Engineer: The target is an acetyltransferase from Paracoccaceae: MDADGVRRIVAHGGLLPRKRRRAHVGEVVLIVHDDHVGRGYGASVLRALLDLADNWLGLRRLELEVNADNLFAIRLYERHGFVVEGTKRGDVLRAGELIDSHVMGRLRDTPQRKTVQPGETG

The starting minibinder has 88 residues: SKNDEKFESIVLVVSLLIEQIAYLLEEDEISKEQVDRIHDAAKDLLDRLDILINSNKFSDDQKKTYKKLKKDLKKVLKKFIKKFLKKN

This is the structural model for those sequences.
Amino acid sequence: MDADGVRRIVAHGGLLPRKRRRAHVGEVVLIVHDDHVGRGYGASVLRALLDLADNWLGLRRLELEVNADNLFAIRLYERHGFVVEGTKRGDVLRAGELIDSHVMGRLRDTPQRKTVQPGETG
Amino acid sequence: SKNDEKFESIVLVVSLLIEQIAYLLEEDEISKEQVDRIHDAAKDLLDRLDILINSNKFSDDQKKTYKKLKKDLKKVLKKFIKKFLKKN
Repeated sequence: MDADGVRRIVAHGGLLPRKRRRAHVGEVVLIVHDDHVGRGYGASVLRALLDLADNWLGLRRLELEVNADNLFAIRLYERHGFVVEGTKRGDVLRAGELIDSHVMGRLRDTPQRKTVQPGETG
Repeated sequence: SKNDEKFESIVLVVSLLIEQIAYLLEEDEISKEQVDRIHDAAKDLLDRLDILINSNKFSDDQKKTYKKLKKDLKKVLKKFIKKFLKKN
């Protein structure tokens, strides 16, 4: 990324769109280079991706996969409204070992149907 | 400053859209809904950049950056339109 604010690529992010009846869904891809882990760049890129998804692209759901032992990333995603929705056992091979991955999802606040009359909600 | 934070946020959002468009240009097929969303977002951000360039709230260097982003976004948007809206 050569835009002002990030001269070197220290974190990489994107939204992978889905198709057809899933076109409202985006997949978040976020990679923070090892030299810059824990310096807040991942959070800044994530916030910009969410802004782009929510306010410019109008996506209603975002989803991602993350290694189950990456507690730092999971906590970051949870702070931004992602929820673990499932765990894929043995999804990733790393150094000869099978690693589980979580599927996490975030729903943008869709316009909730207002109750027809006050007091009708449960 | 508040204007500097706004500047940084806008730069990052526009840069990510440029990268998103560049990524999509490598795809053979994307849905009509995705094409429309990208096209609308890019047009809206170009309009927003024009407002920011003409504002008295940003430094000359910041305006220069907005102008570069506008040029870069227009460039990738022209390719996007050619591939997905006009010539498929």

What is the site like?

Analyst: Target helices supply a largely hydrophobic surface, including V45, A48, L49, L52, W56 and L57. A strand carries G13 through P17, followed by the basic loop residues R18, K19 and R20. The structures and binding outcomes here are all predictions, with no measured affinities behind them.

Engineer: What does E19->S do in the binder's first helix?

Analyst: The start has no reliable docking mode, so E19 has no defined partners. Computed binding is essentially unchanged. The mutant has no settled placement either, and we keep the start.

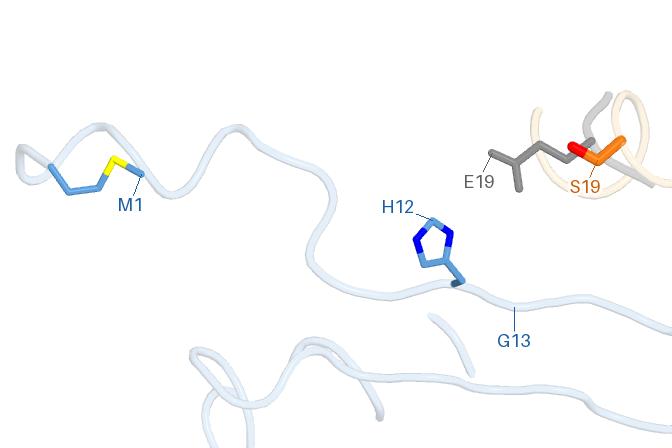
E19->S near target H12 and G13, with the old side chain gray, the new orange and target residues blue. These views use one predicted model apiece and draw its polar contacts as dashes; the text counts only contacts that most of the models share.

Engineer: And Q20->A/D44->E, in helices 1 and 2?

Analyst: Neither has defined partners yet. Computed binding goes up, making this the current lead. A20 rests against target P17, and E44 against target W56. A smaller residue 20 may allow closer approach, but either substitution could be responsible.

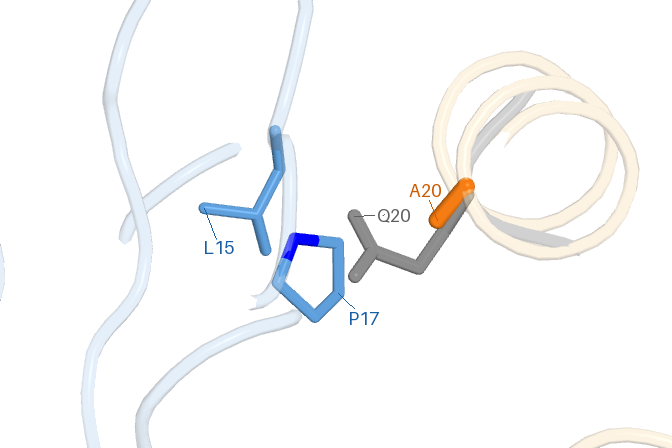
Q20->A beside target L15 and P17.

Engineer: In helix 2, R37 touches target G58 and A41 touches target W56. What about R37->H/A41->L?

Analyst: That mutant is predicted to bind far more weakly and has no dependable placement. Histidine may lack the reach, or leucine may crowd the tryptophan.

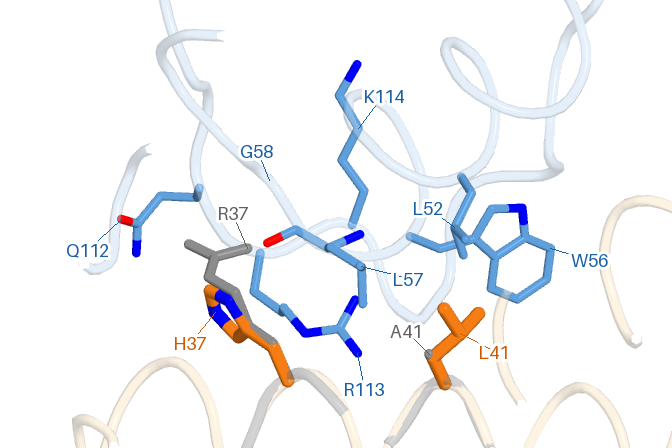
R37->H/A41->L near target W56, L57 and G58.

Engineer: V13, in helix 1, sits against target A48. How does V13->L fare?

Analyst: It outperforms in silico and becomes the current lead. L13 meets target L52 and W56, although binder A20 loses target P17. The longer side chain probably buries more hydrophobic surface.

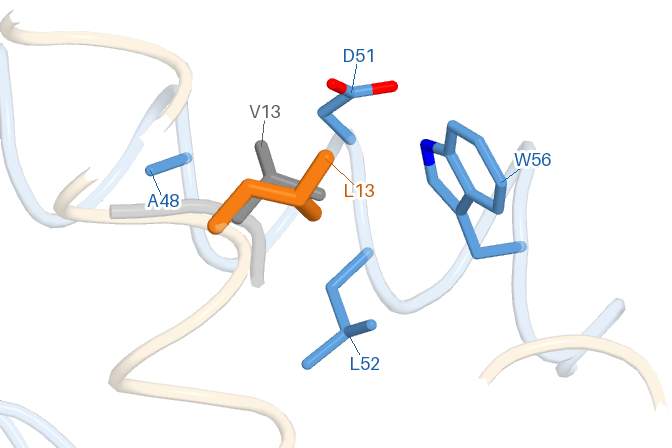
V13->L among target A48, L52 and W56.

Engineer: Take L16->D/R37->H. Binder L16 contacts target G13, A48 and L49, while R37 now hydrogen-bonds to the backbone of target L57 and G58.

Analyst: The pair is computed to be highly unfavorable, with no clear docking mode. Burying aspartate among nonpolar groups is probably costly, though histidine could share the blame.

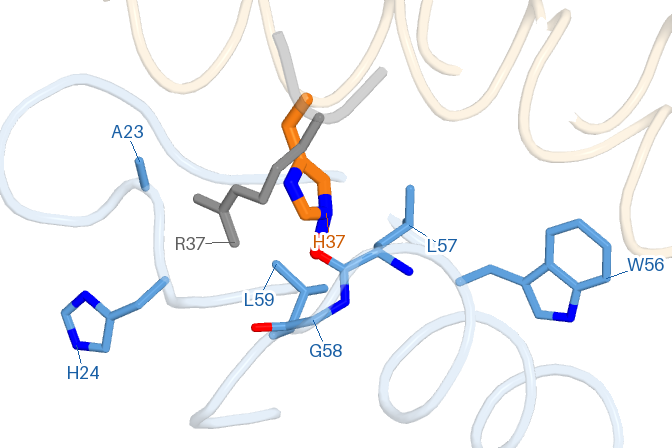
R37->H near target A23, L57 and G58.

Engineer: Q34, in helix 2, hydrogen-bonds to the target's R18 backbone and touches its A23. What happens with Q34->E?

Analyst: Computed binding drops sharply, and no reliable arrangement remains. Glutamate keeps the shape but lacks the amide's hydrogen-bond donor, which may be what that backbone needs.

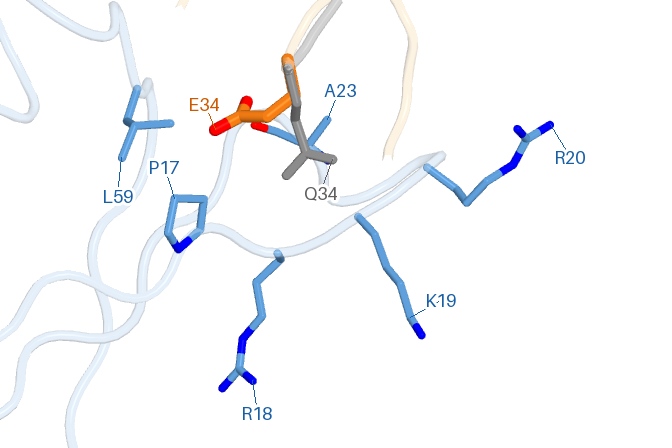
Q34->E near target R18 and A23.

Engineer: What about L16->R, at the binder leucine against target G13, A48 and L49?

Analyst: It is predicted to bind more weakly. Arginine hydrogen-bonds to the target's G13 backbone and still touches its G13 and L49, but loses its A48. The new bond apparently cannot replace leucine's nonpolar fit.

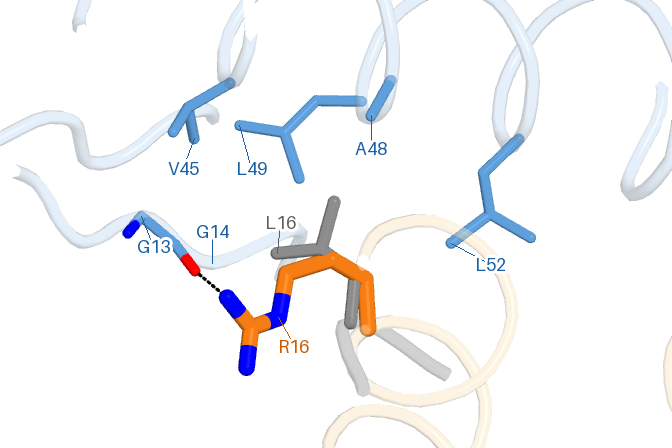
L16->R near target G13, A48 and L49.

Engineer: K68, in helix 3, has no persistent target partner. Does K68->D matter?

Analyst: It underperforms in silico. D68 has no lasting partner either, while binder R37 loses its hydrogen bond to the target's L57 backbone. The local contacts don't explain this.

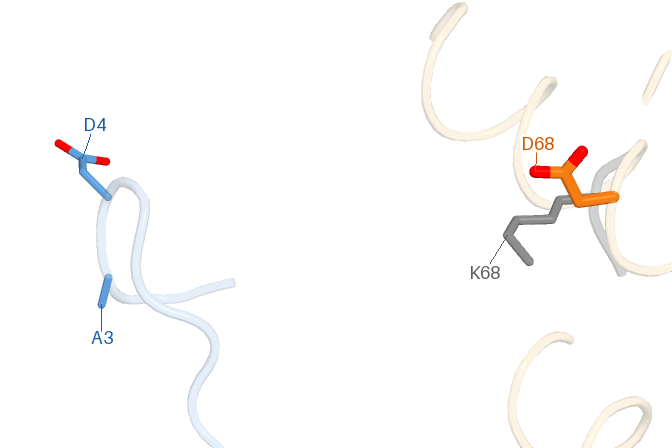
K68->D with target A3 and D4.

Engineer: Consider E27->Q/L45->F. Binder loop residue E27 forms a salt bridge with target K19, and L45, in helix 2, lies against target W56.

Analyst: Computed binding falls steeply, leaving no credible placement. Glutamine cannot form the salt bridge and phenylalanine may be too bulky, but their effects are inseparable here.

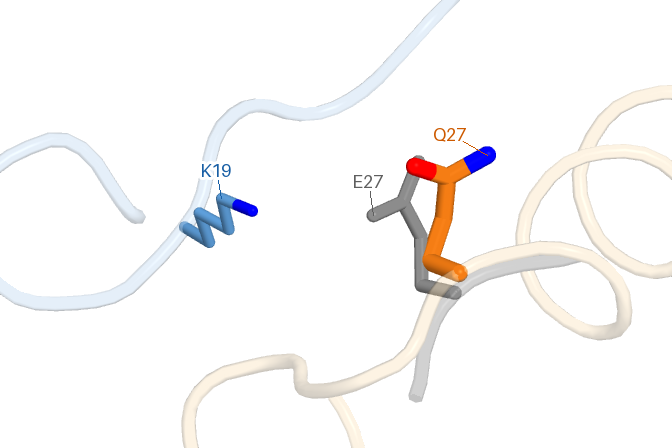
E27->Q beside target K19.

Engineer: In helix 1, L17 contacts target L52 and L24 contacts target P17. How about L17->I/L24->F?

Analyst: The mutant underperforms badly in silico, and its docking becomes uncertain. Both positions stay hydrophobic, which suggests that shape matters at one or both.

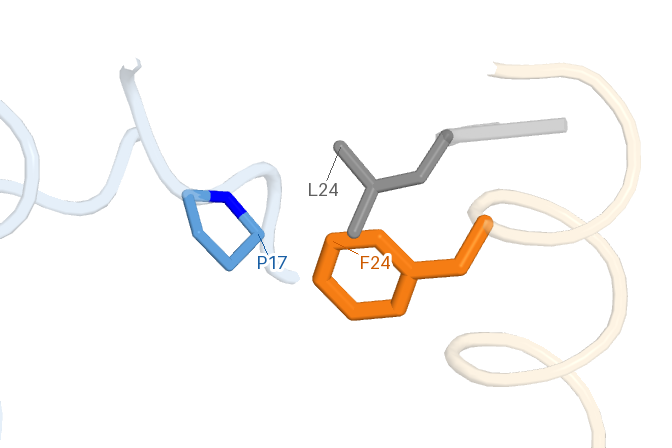
L24->F beside target P17.

Engineer: I38, in helix 2, only grazes target L57. What does I38->Y give?

Analyst: It is predicted to bind much more tightly and becomes the current lead. Y38 contacts both P17 and L57 on the target. Binder A20 regains target P17, while binder L16 loses target G13. The ring plausibly fills a gap between the target's strand and helix.

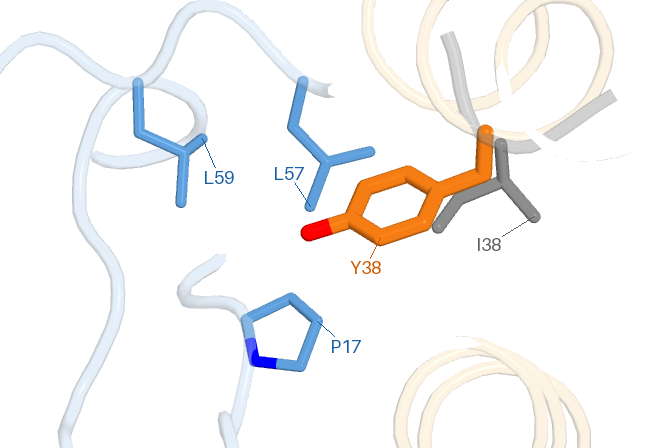
I38->Y with target P17, L57 and L59.

Engineer: And E19->D/R48->F? E19 brushes target R8, and R48, in helix 2, leans on target W56.

Analyst: This is computed to be strongly unfavorable, with no consistent placement. A rigid ring may suit the tryptophan less than flexible arginine, or aspartate may weaken helix 1.

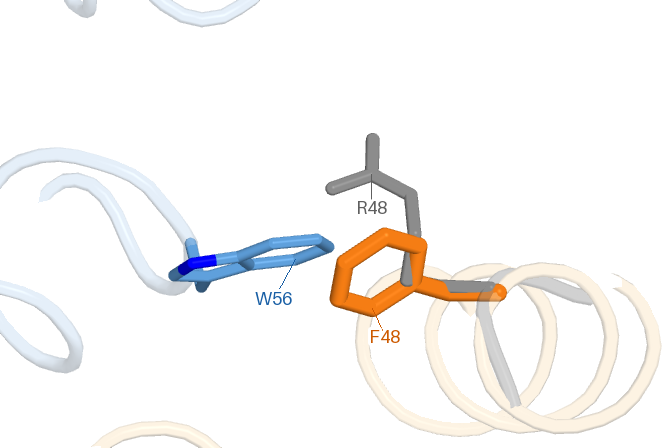
R48->F beside target W56.

Engineer: What about L17->Q/Q34->N? L17 touches target L52, and Q34 still meets the target's R18 backbone and A23.

Analyst: Computed binding goes far down, and the docking is unresolved. Glutamine puts a polar group against leucine, while asparagine may be too short for the backbone bond. Either could account for it.

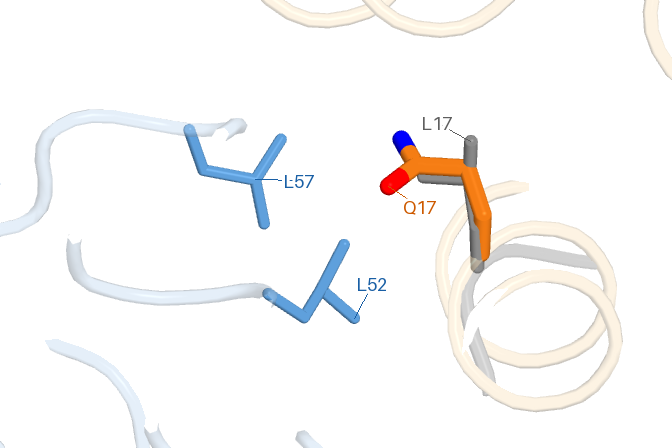
L17->Q near target L52 and L57.

Engineer: Take R37->K/Y38->P. R37 now hydrogen-bonds to the backbone of target A23 and L57 and contacts its L57 and L59. Y38 spans target P17 and L57.

Analyst: The mutant is predicted to bind more weakly. Both new residues touch only target L57. Losing the ring's reach or arginine's bonds could contribute, and proline may distort the helix.

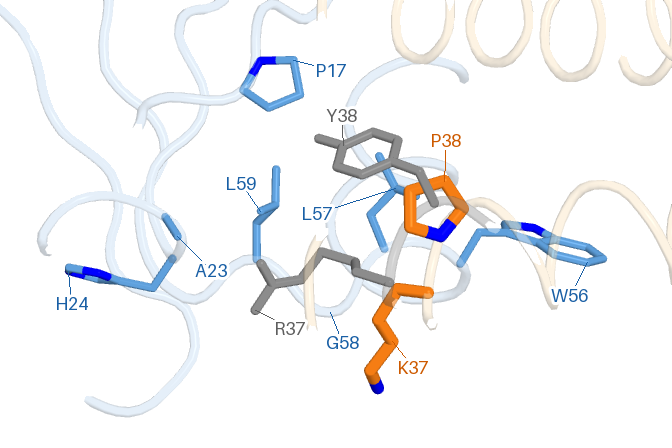
R37->K/Y38->P near target P17, A23, L57 and L59.

Engineer: How does S31->E/R37->I fare? Binder loop residue S31 skims target A23, and R37 has those same backbone bonds and contacts.

Analyst: It outperforms in silico, so the current lead takes both substitutions. The binder shifts position, E31 forms a salt bridge with target R20, and I37 nestles against target L57. Arginine's backbone bonds appear dispensable in this setting, though neither substitution can be credited alone.

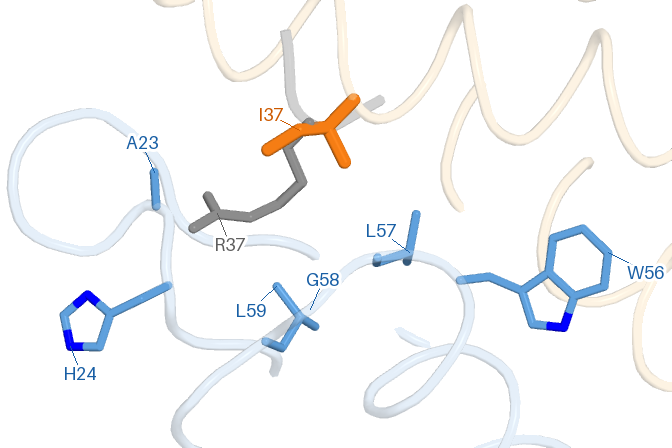
R37->I near target A23, L57 and L59.

Engineer: What of L12->F/E31->K? L12, in helix 1, touches target V45 and A48, and E31 pairs with target R20.

Analyst: Computed binding goes down. F12 keeps those partners and adds target I9, Y41 and S44, but K31 hardly reaches target R20. Replacing a salt bridge with like charges may outweigh the extra packing, or the ring may itself fit poorly.

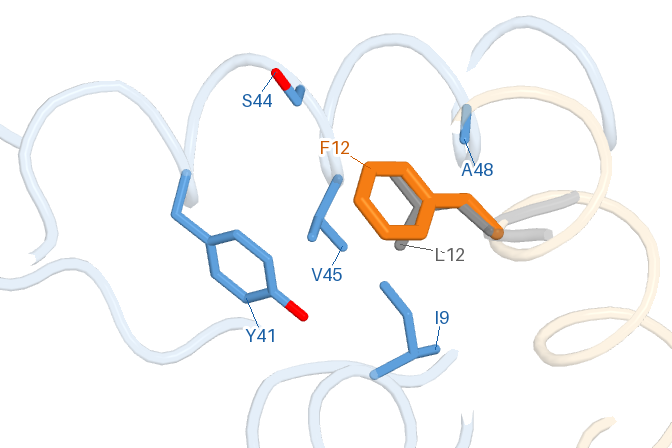
L12->F among target I9, Y41, S44, V45 and A48.

Engineer: And S15->Q/L45->I? S15, in helix 1, has no lasting target partner, and L45 rests on target W56.

Analyst: It performs about equally in silico, so the current lead stays. Q15 remains unengaged and I45 keeps target W56. Binder L13 gains target D51 while E31 loses its salt bridge, so the changes may offset, or that bridge may matter little.

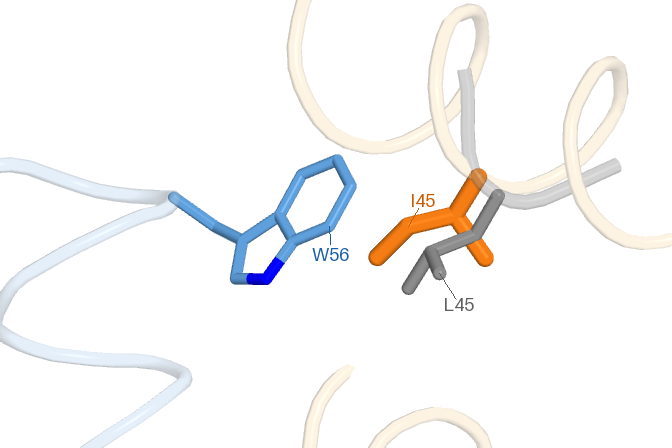
L45->I beside target W56.

Engineer: Which design is best overall?

Analyst: The one carrying V13->L/Q20->A/S31->E/R37->I/I38->Y/D44->E, which has a well-defined modelled interface and is predicted to bind far more tightly than the start: SKNDEKFESIVLLVSLLIEAIAYLLEEDEIEKEQVDIYHDAAKELLDRLDILINSNKFSDDQKKTYKKLKKDLKKVLKKFIKKFLKKN

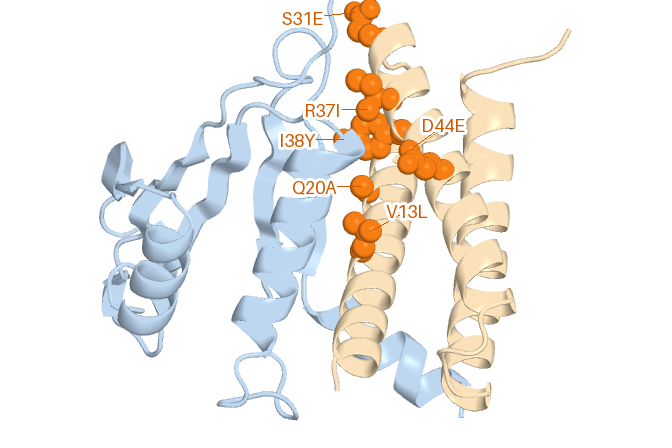
The final complex, with the target pale blue, the binder pale orange and side chains that differ from the start as orange spheres.

Engineer: What does this target want from a binder?

Analyst: The predictions favor a fitted hydrophobic face. Binder leucines 12, 13, 16 and 17 cover target V45, A48, L49, L52 and W56, and leucine or isoleucine at binder 45 also meets that tryptophan. Binder A20, Y23, L24 and Y38 surround target P17, while I37 and Y38 contact target L57. Single substitutions support leucine at 13 and 16, tyrosine at 38, and glutamine at 34 for the target's R18 backbone. Binder glutamates 27 and 31 complement target K19 and R20, though neither is tested alone.

The predictions disfavor charge at binder 16, glutamate at 34 and aspartate at 68. Paired substitutions also suggest caution with histidine at 37, proline at 38, replacing L17, and added bulk at binder 12, 24, 41 or 45 or a ring at 48.